The target was a two-component system response regulator from the bacterium *Methylotenera*, or possibly a single domain of it. Proteins of this family relay signals in bacteria, typically after being phosphorylated by a partner kinase.

Target sequence: MACKLLIVDDNPEVCNLLKLTLAGDAYELKEVSNGVDALNAIKAWRPNIVLLDIMMPGEMNGFQVCKAVKNDPYLKHTYIALLTGKGQVKDIHQGADVGADTYLIKPFSPMVLKTLLARLTQDINFKLF

The site combined helical residues (Val89, Ile92, His93, Gly95 and Ala96, then Val112 to Lys127), the strand residues Tyr79 and Thr102 to Ile105, and loop residues including His77, Thr78, Lys86, Ala100 and Asp101. It was therefore partly greasy and partly charged, with lysines and Arg119 set among the acids Asp101 and Asp123. The binder was an antibody Fv, numbered sequentially along each chain.

Starting design: VH: EVQLVESGGGLVQPGGSLRLSCAASGFTLDDYIMHWVRQAPGKGLEWVASIDTYNDLIYYADSVKGRFTISADTSKNTAYLQMNSLRAEDTAVYYCARTPSLPVYGGLGGLDYWGQGTLVTVSS VL: DIQMTQSPSSLSASVGDRVTITCRASQSISFFLAWYQQKPGKAPKLLIYSASSLQSGVPSRFSGSRSGTDFTLTISSLQPEDFATYYCQQTNFMRPPWTFGQGTKVEIK

In silico complex, binder last:
Amino acid sequence: MACKLLIVDDNPEVCNLLKLTLAGDAYELKEVSNGVDALNAIKAWRPNIVLLDIMMPGEMNGFQVCKAVKNDPYLKHTYIALLTGKGQVKDIHQGADVGADTYLIKPFSPMVLKTLLARLTQDINFKLF
Amino acid sequence: EVQLVESGGGLVQPGGSLRLSCAASGFTLDDYIMHWVRQAPGKGLEWVASIDTYNDLIYYADSVKGRFTISADTSKNTAYLQMNSLRAEDTAVYYCARTPSLPVYGGLGGLDYWGQGTLVTVSS
Amino acid sequence: DIQMTQSPSSLSASVGDRVTITCRASQSISFFLAWYQQKPGKAPKLLIYSASSLQSGVPSRFSGSRSGTDFTLTISSLQPEDFATYYCQQTNFMRPPWTFGQGTKVEIK
């Protein structure tokens, strides 16, 4: 029962950092670079955890993806951690309004990221049974 | 080494005002979220207000919103609670406490250091 | 607002007993919950943060656990110095207000 983790960020450097940080851990990883692809991947692949960048160009930003997922009774149990920048901490409360479960502030240390995900995967694995 | 010292409590009439201070030492106030928590005599703990000076975020409990103002002076390493329009139900020991300013992944962690408290009595 | 319901409101136990105190959140707070100990006339002391992480300097007989929205503080072998009132607090930064449970008074008998 590998935990499925979707990375959603339009910055390939952030995606590469997240993949390197989580390499060798027991995650099944996929990445997408925009909100429409994120929503499609969530519907099709059913990840347990989504790391979701807020500020993405295109038709859907991270808030809109989160709202769509949390309003869907079949998808609303997906854990969504919003990725936000240091100067945008106020976005955290907008994230709560659209149903986000938690957040990470970029840049983040590998230890902080791994600690959060370990705690979330304990909870998710329990619910899967 | 880490110390929080509250002051400014006392006896005040209903409708009156008091200003509480929380002098911090052993850490830089701007690195932490400062909190006021009160405890009425014989009752439990009640969160009152929080300030994150680094991100300019301020939070109030509904019971005090519009009457209390939390603030901080980072040059004096001191947090404040201005309490206006005081009511009998505001009678409590007021504690200040801290958590890290930037909870990186969604939680406050916990209030790891507390002051000794200062008593506010609102009585006619 | 998220309500935190503690049980029991009080209990009596003997030195050496295993004591459990529960706290239920009215909504999901993930694992963001803290436990505090308060002795008469003193400020509260942090015991557990993030549901199960032991604060530095706290004896290992204290532990915390979570099942969904139900949280438990366990004292594996009650000591005389553990006579106190215990509080939980929801600490999910996205979900203010960060409310406390009503407290559990532990009396040594």

In this design the heavy chain lay over Lys86, Val89, His93 and the Thr102 to Ile105 strand, while the light chain covered Arg119, Leu120 and the Ile92 to Ala96 region. The structures, like every effect on binding, were computed by a model that predicts complexes and judges their interfaces; nothing was measured.

The first mutant combined heavy-chain N55L with light-chain S30R/F93I. Seemingly, its predicted affinity for the target, compared with that of the parent sequence, was higher. In CDR-H2, Asn55 had packed on Val89, whereas Leu55 packed on Tyr103 and Ile105. In CDR-L1, Ser30 had touched Leu120 only marginally; Arg30 formed a salt bridge with Asp101 and side-chain hydrogen bonds to the backbone of His77 and Thr78, despite lying near Lys70 and Lys127. In CDR-L3, Ile93 kept the Tyr103 contact of Phe93 but lost Ile92. The pairing of opposite charges at Asp101 probably helped, although the three substitutions were not separated. All three were carried forward.

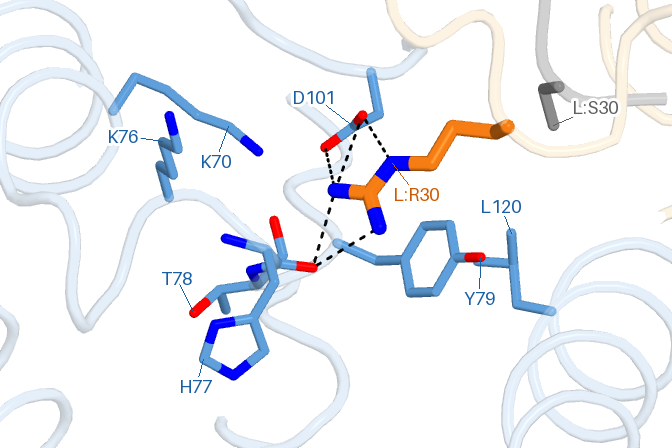
Light-chain S30R near target residues Asp101, His77, Thr78 and Tyr79, with the old side chain in gray, the new one in orange and the target's residues in blue. Here and below, any dashes link polar atoms that lie close in one sampled model; the text follows the consensus of the predictions, so the two can differ.

As for heavy-chain Y54F/L102Y/G106P, the binder ended up, by prediction, binding about as well as before. Phe54 in CDR-H2 packed on Lys86 just as Tyr54 had. In CDR-H3, Leu102 and Gly106 had made no lasting contact with the target, whereas Tyr102 packed on Ile105 and Pro106 on Val112 and Leu116. The contacts did not explain why these additions brought no predicted gain. The parent sequence was retained.

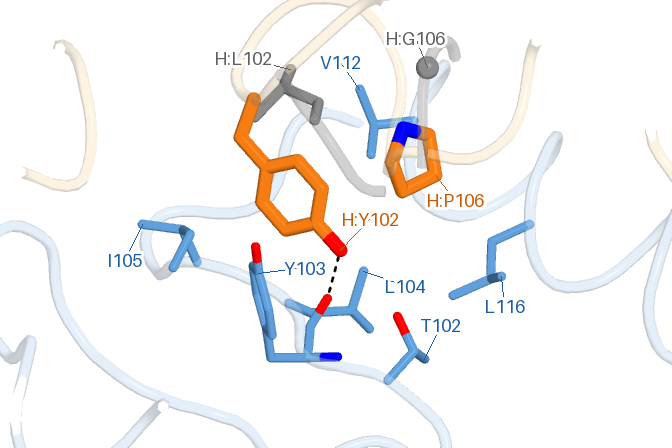
Heavy-chain L102Y and G106P beside target residues Ile105, Val112 and Leu116.

The mutant heavy-chain V104E/light-chain R30S/I93F was annotated, on computed grounds, as strongly affinity-lowering. Glu104 in CDR-H3 still packed on Val112, and Phe93 regained Ile92 while keeping Tyr103. Ser30, however, retained only marginal contact with Asp101 and Leu120, in place of the salt bridge and hydrogen bonds of Arg30. The binder also shifted on the target, and heavy-chain Leu55 exchanged Tyr103 and Ile105 for Val89. Loss of the positive charge facing Asp101 was a likely contributor. None of the three was kept.

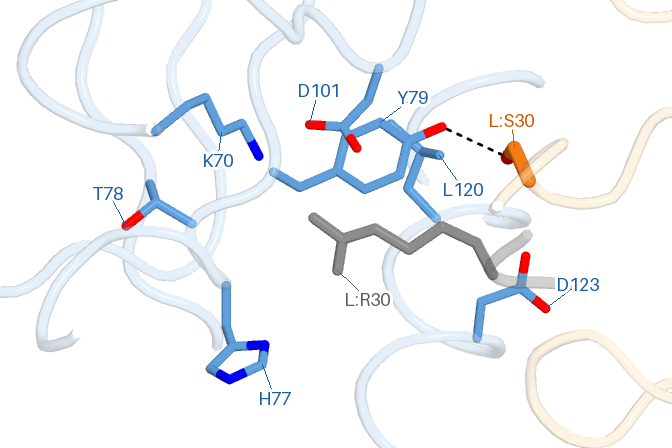
Light-chain R30S near target residues Asp101, His77, Thr78 and Tyr79.

The model suggested that heavy-chain S101G/Y105R with light-chain I93M left affinity for the target where it was. Position 101 in CDR-H3 had no stable target contact before or after. Nearby, Tyr105 had brushed Val112, and Arg105 brushed Tyr103 instead. Met93 gave up the packing of Ile93 on Tyr103, and heavy-chain Tyr59 lost His93. Why these losses carried no predicted cost was not evident from the contacts. The parent sequence stood.

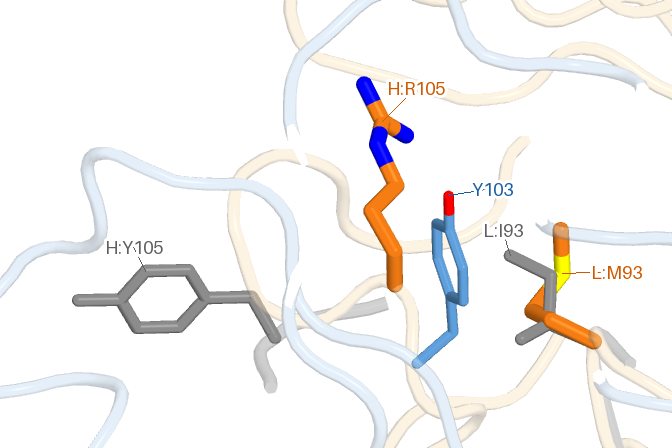
Heavy-chain Y105R and light-chain I93M near target residue Tyr103, with the old binder laid onto the new pose.

Introduced into the binder alone, light-chain R95M gave a predicted affinity that was compromised. Neither Arg95 nor Met95, in CDR-L3, held a steady contact with the target in these models, and light-chain Ser52 even gained a hydrogen bond to Arg119. The contacts therefore left the loss unexplained, though the substitution did remove a positive charge. Arg95 was retained.

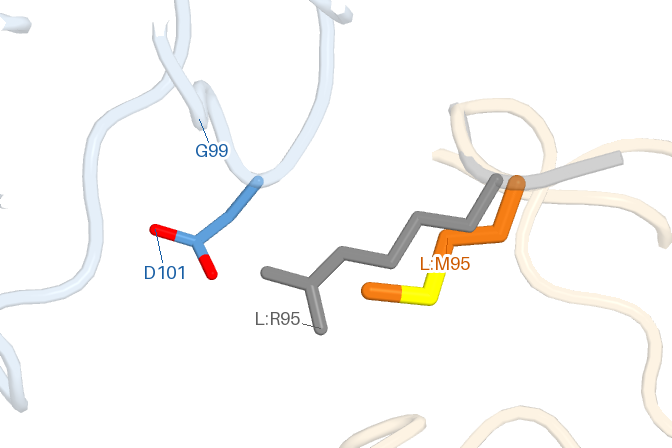
Light-chain R95M near target residues Gly99 and Asp101.

In this binder, heavy-chain G106P, made alone, was not expected to alter binding. Gly106 in CDR-H3 had no lasting target contact, whereas Pro106 packed on Val112. Elsewhere, heavy-chain Leu57 lost its packing on Ile92. One nonpolar contact may simply have been exchanged for another. The glycine remained in the parent sequence.

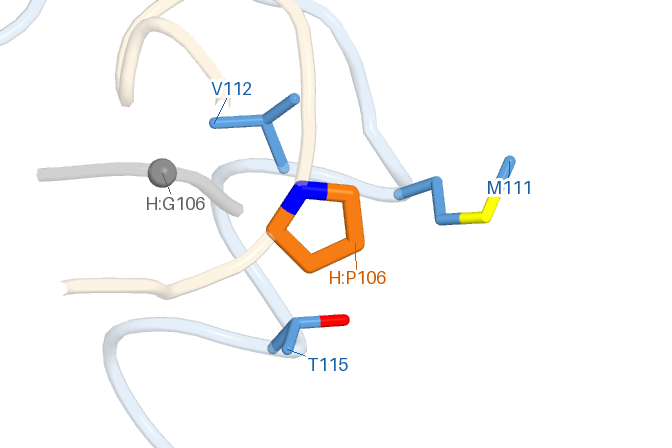
Heavy-chain G106P near target residues Met111, Val112 and Thr115, with the old binder laid onto the new pose.

Seemingly, the predicted affinity of the heavy-chain Y54K/light-chain R30N/S52G mutant, compared with that of the parent sequence, was much lower. Lys54 lost the packing of Tyr54 on Lys86. Asn30 kept a hydrogen bond to Asp101 and packing on Tyr79, but not the salt bridge or the hydrogen bonds to His77 and Thr78. Gly52, in CDR-L2, made only marginal contact with Arg119, much as Ser52 had. The pose moved, and heavy-chain Leu55 lost Tyr103. Both changes of charge were plausibly unfavorable: a lysine was placed near Lys86, and Asp101 lost its positive partner. The set was not carried forward.

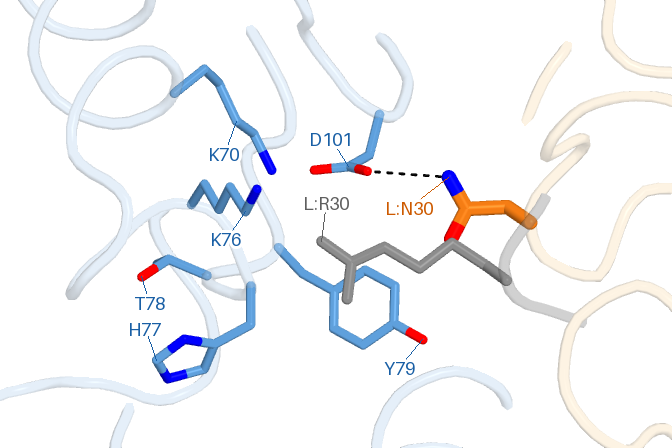
Light-chain R30N near target residues Asp101, His77, Thr78 and Tyr79.

As for heavy-chain Y54T with light-chain R30L/N92F, the binder ended up, in the modelled complex, binding much worse. Before the change, Tyr54 had packed on Lys86, Arg30 had held Asp101 and the backbone of His77 and Thr78, and Asn92 in CDR-L3 had just reached Asp101. The new side chains could not be placed reliably, so no contacts could be assigned to them. Leucine cannot, in any case, supply the charge of arginine. The parent sequence was unchanged.

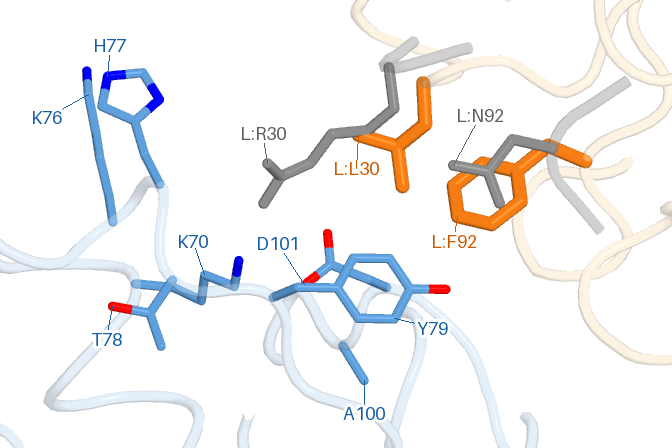
Light-chain R30L and N92F near target residues Asp101, Ala100, His77 and Tyr79.

The mutant heavy-chain L55D/P103Y with light-chain M94L was annotated, again by prediction, as affinity-lowering. Asp55 gave up the packing of Leu55 on Tyr103 and Ile105 for Val89 and a side-chain hydrogen bond to the backbone of Gly87. The binder's residue 103, in CDR-H3, moved its packing from the target's Tyr103 to Ile105. In CDR-L3, Leu94 lost Gly95, Ala96 and Asp101 but gained Ile92. New heavy-chain contacts from Leu102 to Ile105 and from Leu108 to Thr115 did not prevent the predicted loss. A charged side chain probably suited the greasy Ile105 region less well than leucine. All three were dropped.

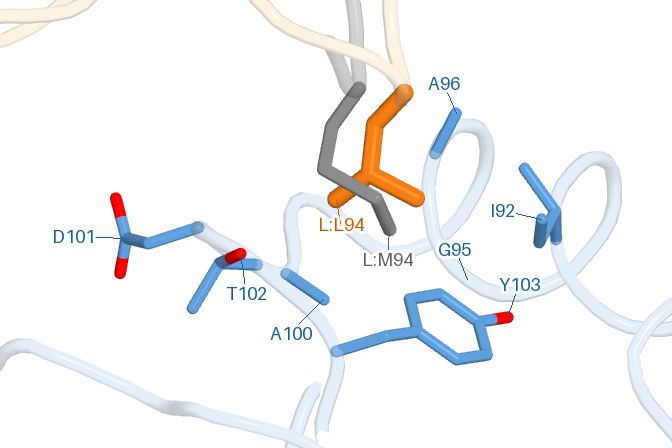
Light-chain M94L near target residues Gly95, Ala96, Asp101 and Tyr103.

The model suggested that heavy-chain Y105Q, a lone substitution, left affinity for the target about where it was. Tyr105 had only grazed Val112, and Gln105 only grazed Tyr103, while heavy-chain Leu55 gained packing on Val89. With so little contact in either case, this CDR-H3 position presumably contributed little in that loop. Tyr105 stayed.

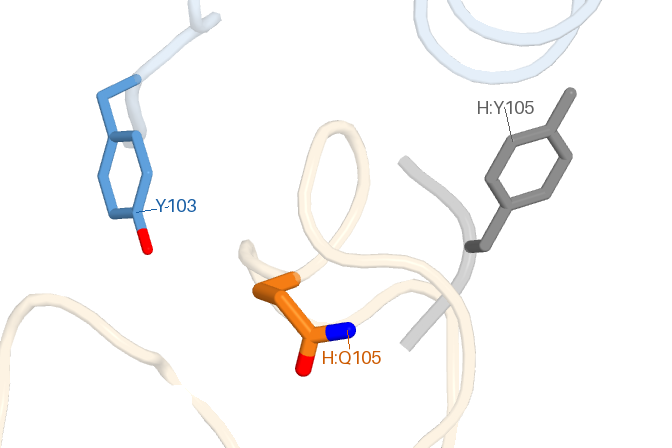
Heavy-chain Y105Q near target residue Tyr103, with the old binder laid onto the new pose.

Introduced into the binder, heavy-chain L102Y/V104K/G106P gave a predicted affinity that was improved. Leu102 had lacked steady contact; Tyr102 packed on Tyr103, Leu104, Ile105 and Val112, and its side chain hydrogen-bonded to the backbone of Ile105. Lys104 lost most of the packing of Val104 on Val112, and Pro106 made only slight contact there. The large aromatic side chain at 102 probably helped, but L102Y and G106P had brought no gain alongside Y54F, so the credit could not be assigned. The three substitutions entered the parent sequence.

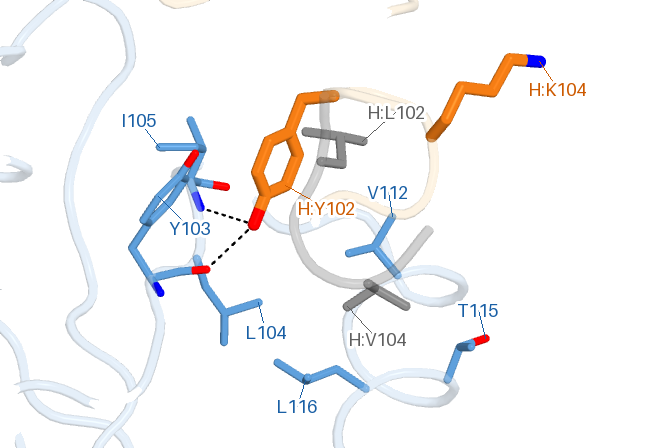
Heavy-chain L102Y and V104K near target residues Tyr103, Leu104, Ile105 and Val112.

In this binder, heavy-chain L57F with light-chain R30L/S50A was predicted to reduce binding severely. Phe57 in CDR-H2 kept Val89 but lost Ile92. Leu30 packed on Tyr79 and Asp101 without the salt bridge or hydrogen bonds of Arg30. Ala50 in CDR-L2 preserved the backbone hydrogen bond to Arg119 but not the packing. New contacts from heavy-chain Tyr59 to His93 and light-chain Phe32 to Thr102 did not compensate. An uncharged side chain opposite Asp101 was again a plausible weakness. The parent sequence was kept.

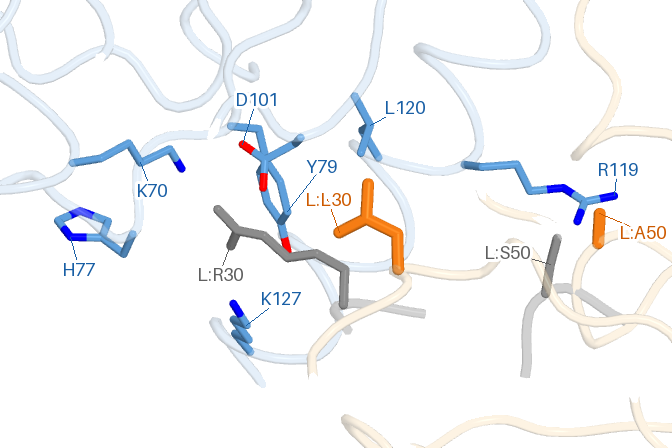
Light-chain R30L and S50A near target residues Asp101, Tyr79 and Arg119.

Seemingly, the heavy-chain Y54H/L108I/light-chain R95V mutant's predicted affinity, compared with that of the parent sequence, was far lower. His54 exchanged packing on Lys86 for a backbone hydrogen bond to it. In CDR-H3, Ile108 kept only slight contact with Thr115 and Leu116, on which Leu108 had packed. Arg95 had by then formed a side-chain hydrogen bond to the backbone of Ala100, which valine, lacking a polar side chain, could not make. Heavy-chain Tyr102 and Tyr105 also lost Val112. The separate contributions remained unknown, and the set was abandoned.

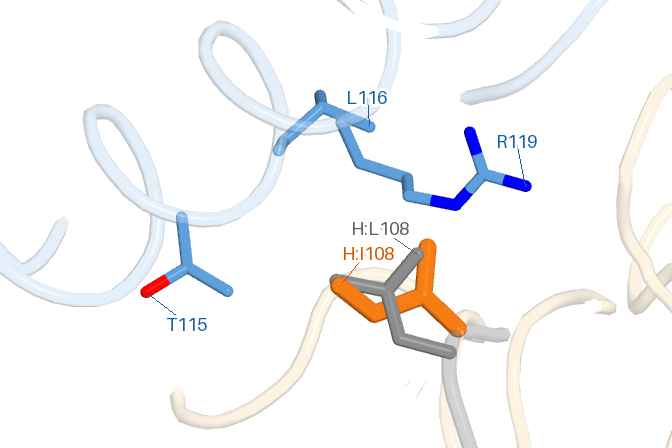
Heavy-chain L108I near target residues Thr115, Leu116 and Arg119.

As for heavy-chain Y105D, made alone, the binder ended up, by prediction, binding better. Tyr105 had packed on Val112 and Thr115, and Asp105 scarcely reached Val112. The neighboring Pro106, however, now packed on Val112, Thr115 and Leu116, while Tyr102 lost its hydrogen bond to the backbone of Ile105. The smaller side chain may have let the proline take over this nonpolar surface. Asp105 was carried forward.

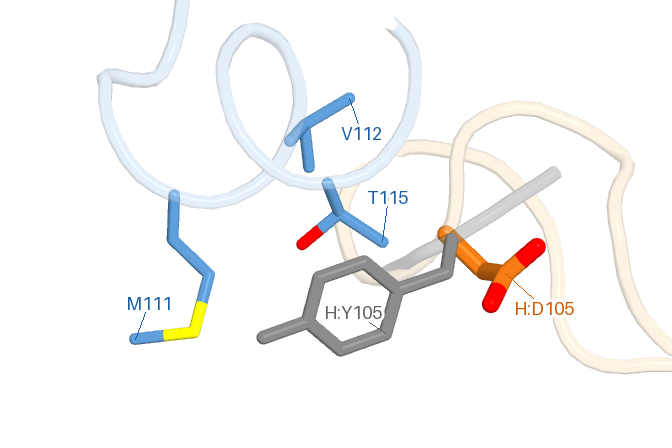
Heavy-chain Y105D near target residues Met111, Val112 and Thr115.

The mutant heavy-chain Y54F/D105E/L108I was annotated, in the predictions, as severely affinity-lowering. Phe54 still packed on Lys86, and Glu105 lost the faint contact of Asp105 with Val112. Ile108 made no stable contact, where Leu108 had packed on Thr115, Leu116 and Arg119. Tyr102 regained the backbone of Ile105 but lost Tyr103, and Tyr59 lost His93. The loss of nonpolar contact at 108 probably mattered, though it was not tested alone. The parent sequence was retained.

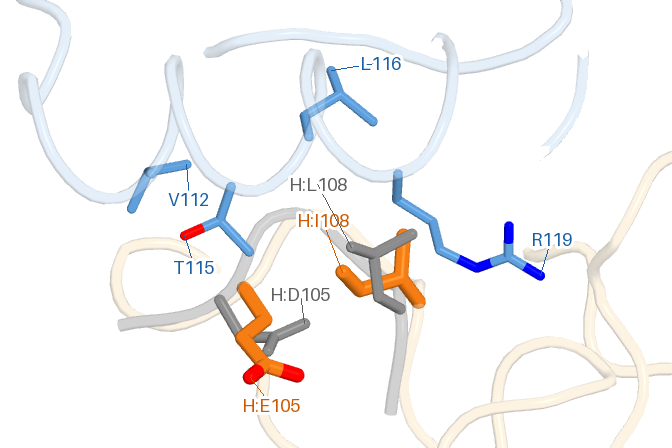
Heavy-chain L108I and D105E near target residues Val112, Thr115, Leu116 and Arg119.

The model suggested that heavy-chain L55F with light-chain R30A/F32V left affinity for the target far lower than before. Phe55 kept Tyr103 and Ile105 and added Lys86 and Val89. Ala30 packed only on Tyr79, without the salt bridge to Asp101 or the hydrogen bonds to His77 and Thr78, and Val32, also in CDR-L1, lost a slight contact with Asp101. Heavy-chain Leu108 no longer packed on Thr115. The missing charge at light-chain 30 was the likeliest contributor, since Phe55 had gained contacts. The substitutions were rejected.

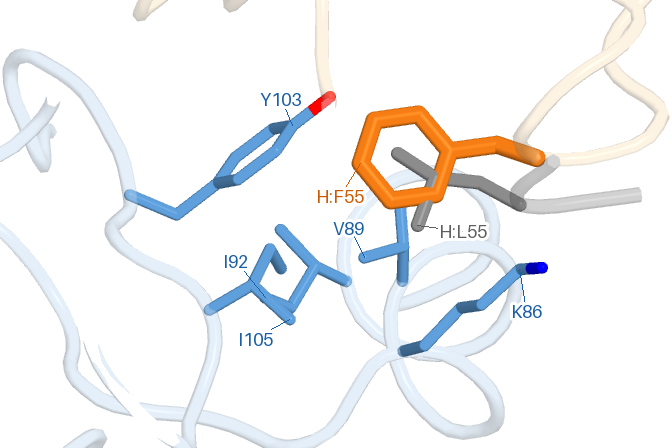
Heavy-chain L55F near target residues Lys86, Val89, Tyr103 and Ile105.

The best design overall was thus the parent sequence that had taken up Y105D. It differed from the starting design by heavy-chain N55L/L102Y/V104K/Y105D/G106P and light-chain S30R/F93I, and its predicted affinity was far higher.

Final design: VH: EVQLVESGGGLVQPGGSLRLSCAASGFTLDDYIMHWVRQAPGKGLEWVASIDTYLDLIYYADSVKGRFTISADTSKNTAYLQMNSLRAEDTAVYYCARTPSYPKDPGLGGLDYWGQGTLVTVSS VL: DIQMTQSPSSLSASVGDRVTITCRASQSIRFFLAWYQQKPGKAPKLLIYSASSLQSGVPSRFSGSRSGTDFTLTISSLQPEDFATYYCQQTNIMRPPWTFGQGTKVEIK

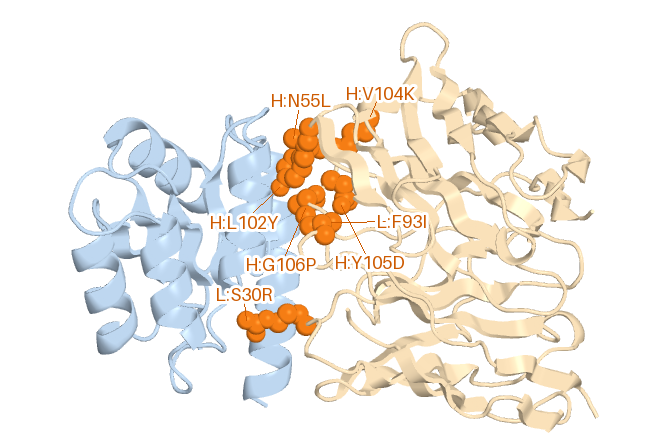
The whole final complex, with the target in pale blue, the binder in pale orange and the side chains that differ from the start as orange spheres.

Taken together, the predictions favored a binder that matched both the charged and the greasy parts of this site. At light-chain 30 they favored arginine, which reached Asp101 and the backbone of His77 and Thr78; serine, asparagine, leucine and alanine there all belonged to sets with large predicted losses, though none was tested alone. Light-chain Arg95 also seemed worth keeping, since methionine alone was predicted to weaken binding. Light-chain Arg66 paired with Asp123, and Phe31, Ser50, Ile93 and Met94 completed that side of the interface.

On the heavy chain, nonpolar side chains suited the strand and the helix beyond it. Leu55 and Tyr102 covered Tyr103 and Ile105, while Pro106 and Leu108 covered Thr115 and Leu116. Isoleucine at 108 appeared only in sets predicted to be much weaker, as did lysine, threonine and histidine at 54, where an aromatic residue packed on Lys86. Phenylalanine at 54 was neutral in one set and part of a heavy loss in another, so its effect stayed open. At 105, aspartate was favored once Tyr102, Lys104 and Pro106 were present, whereas glutamine had been neutral in the earlier loop. The main things to avoid were removing the positive charge facing Asp101, adding one beside Lys86, and trimming the nonpolar contacts along Val112 to Leu116.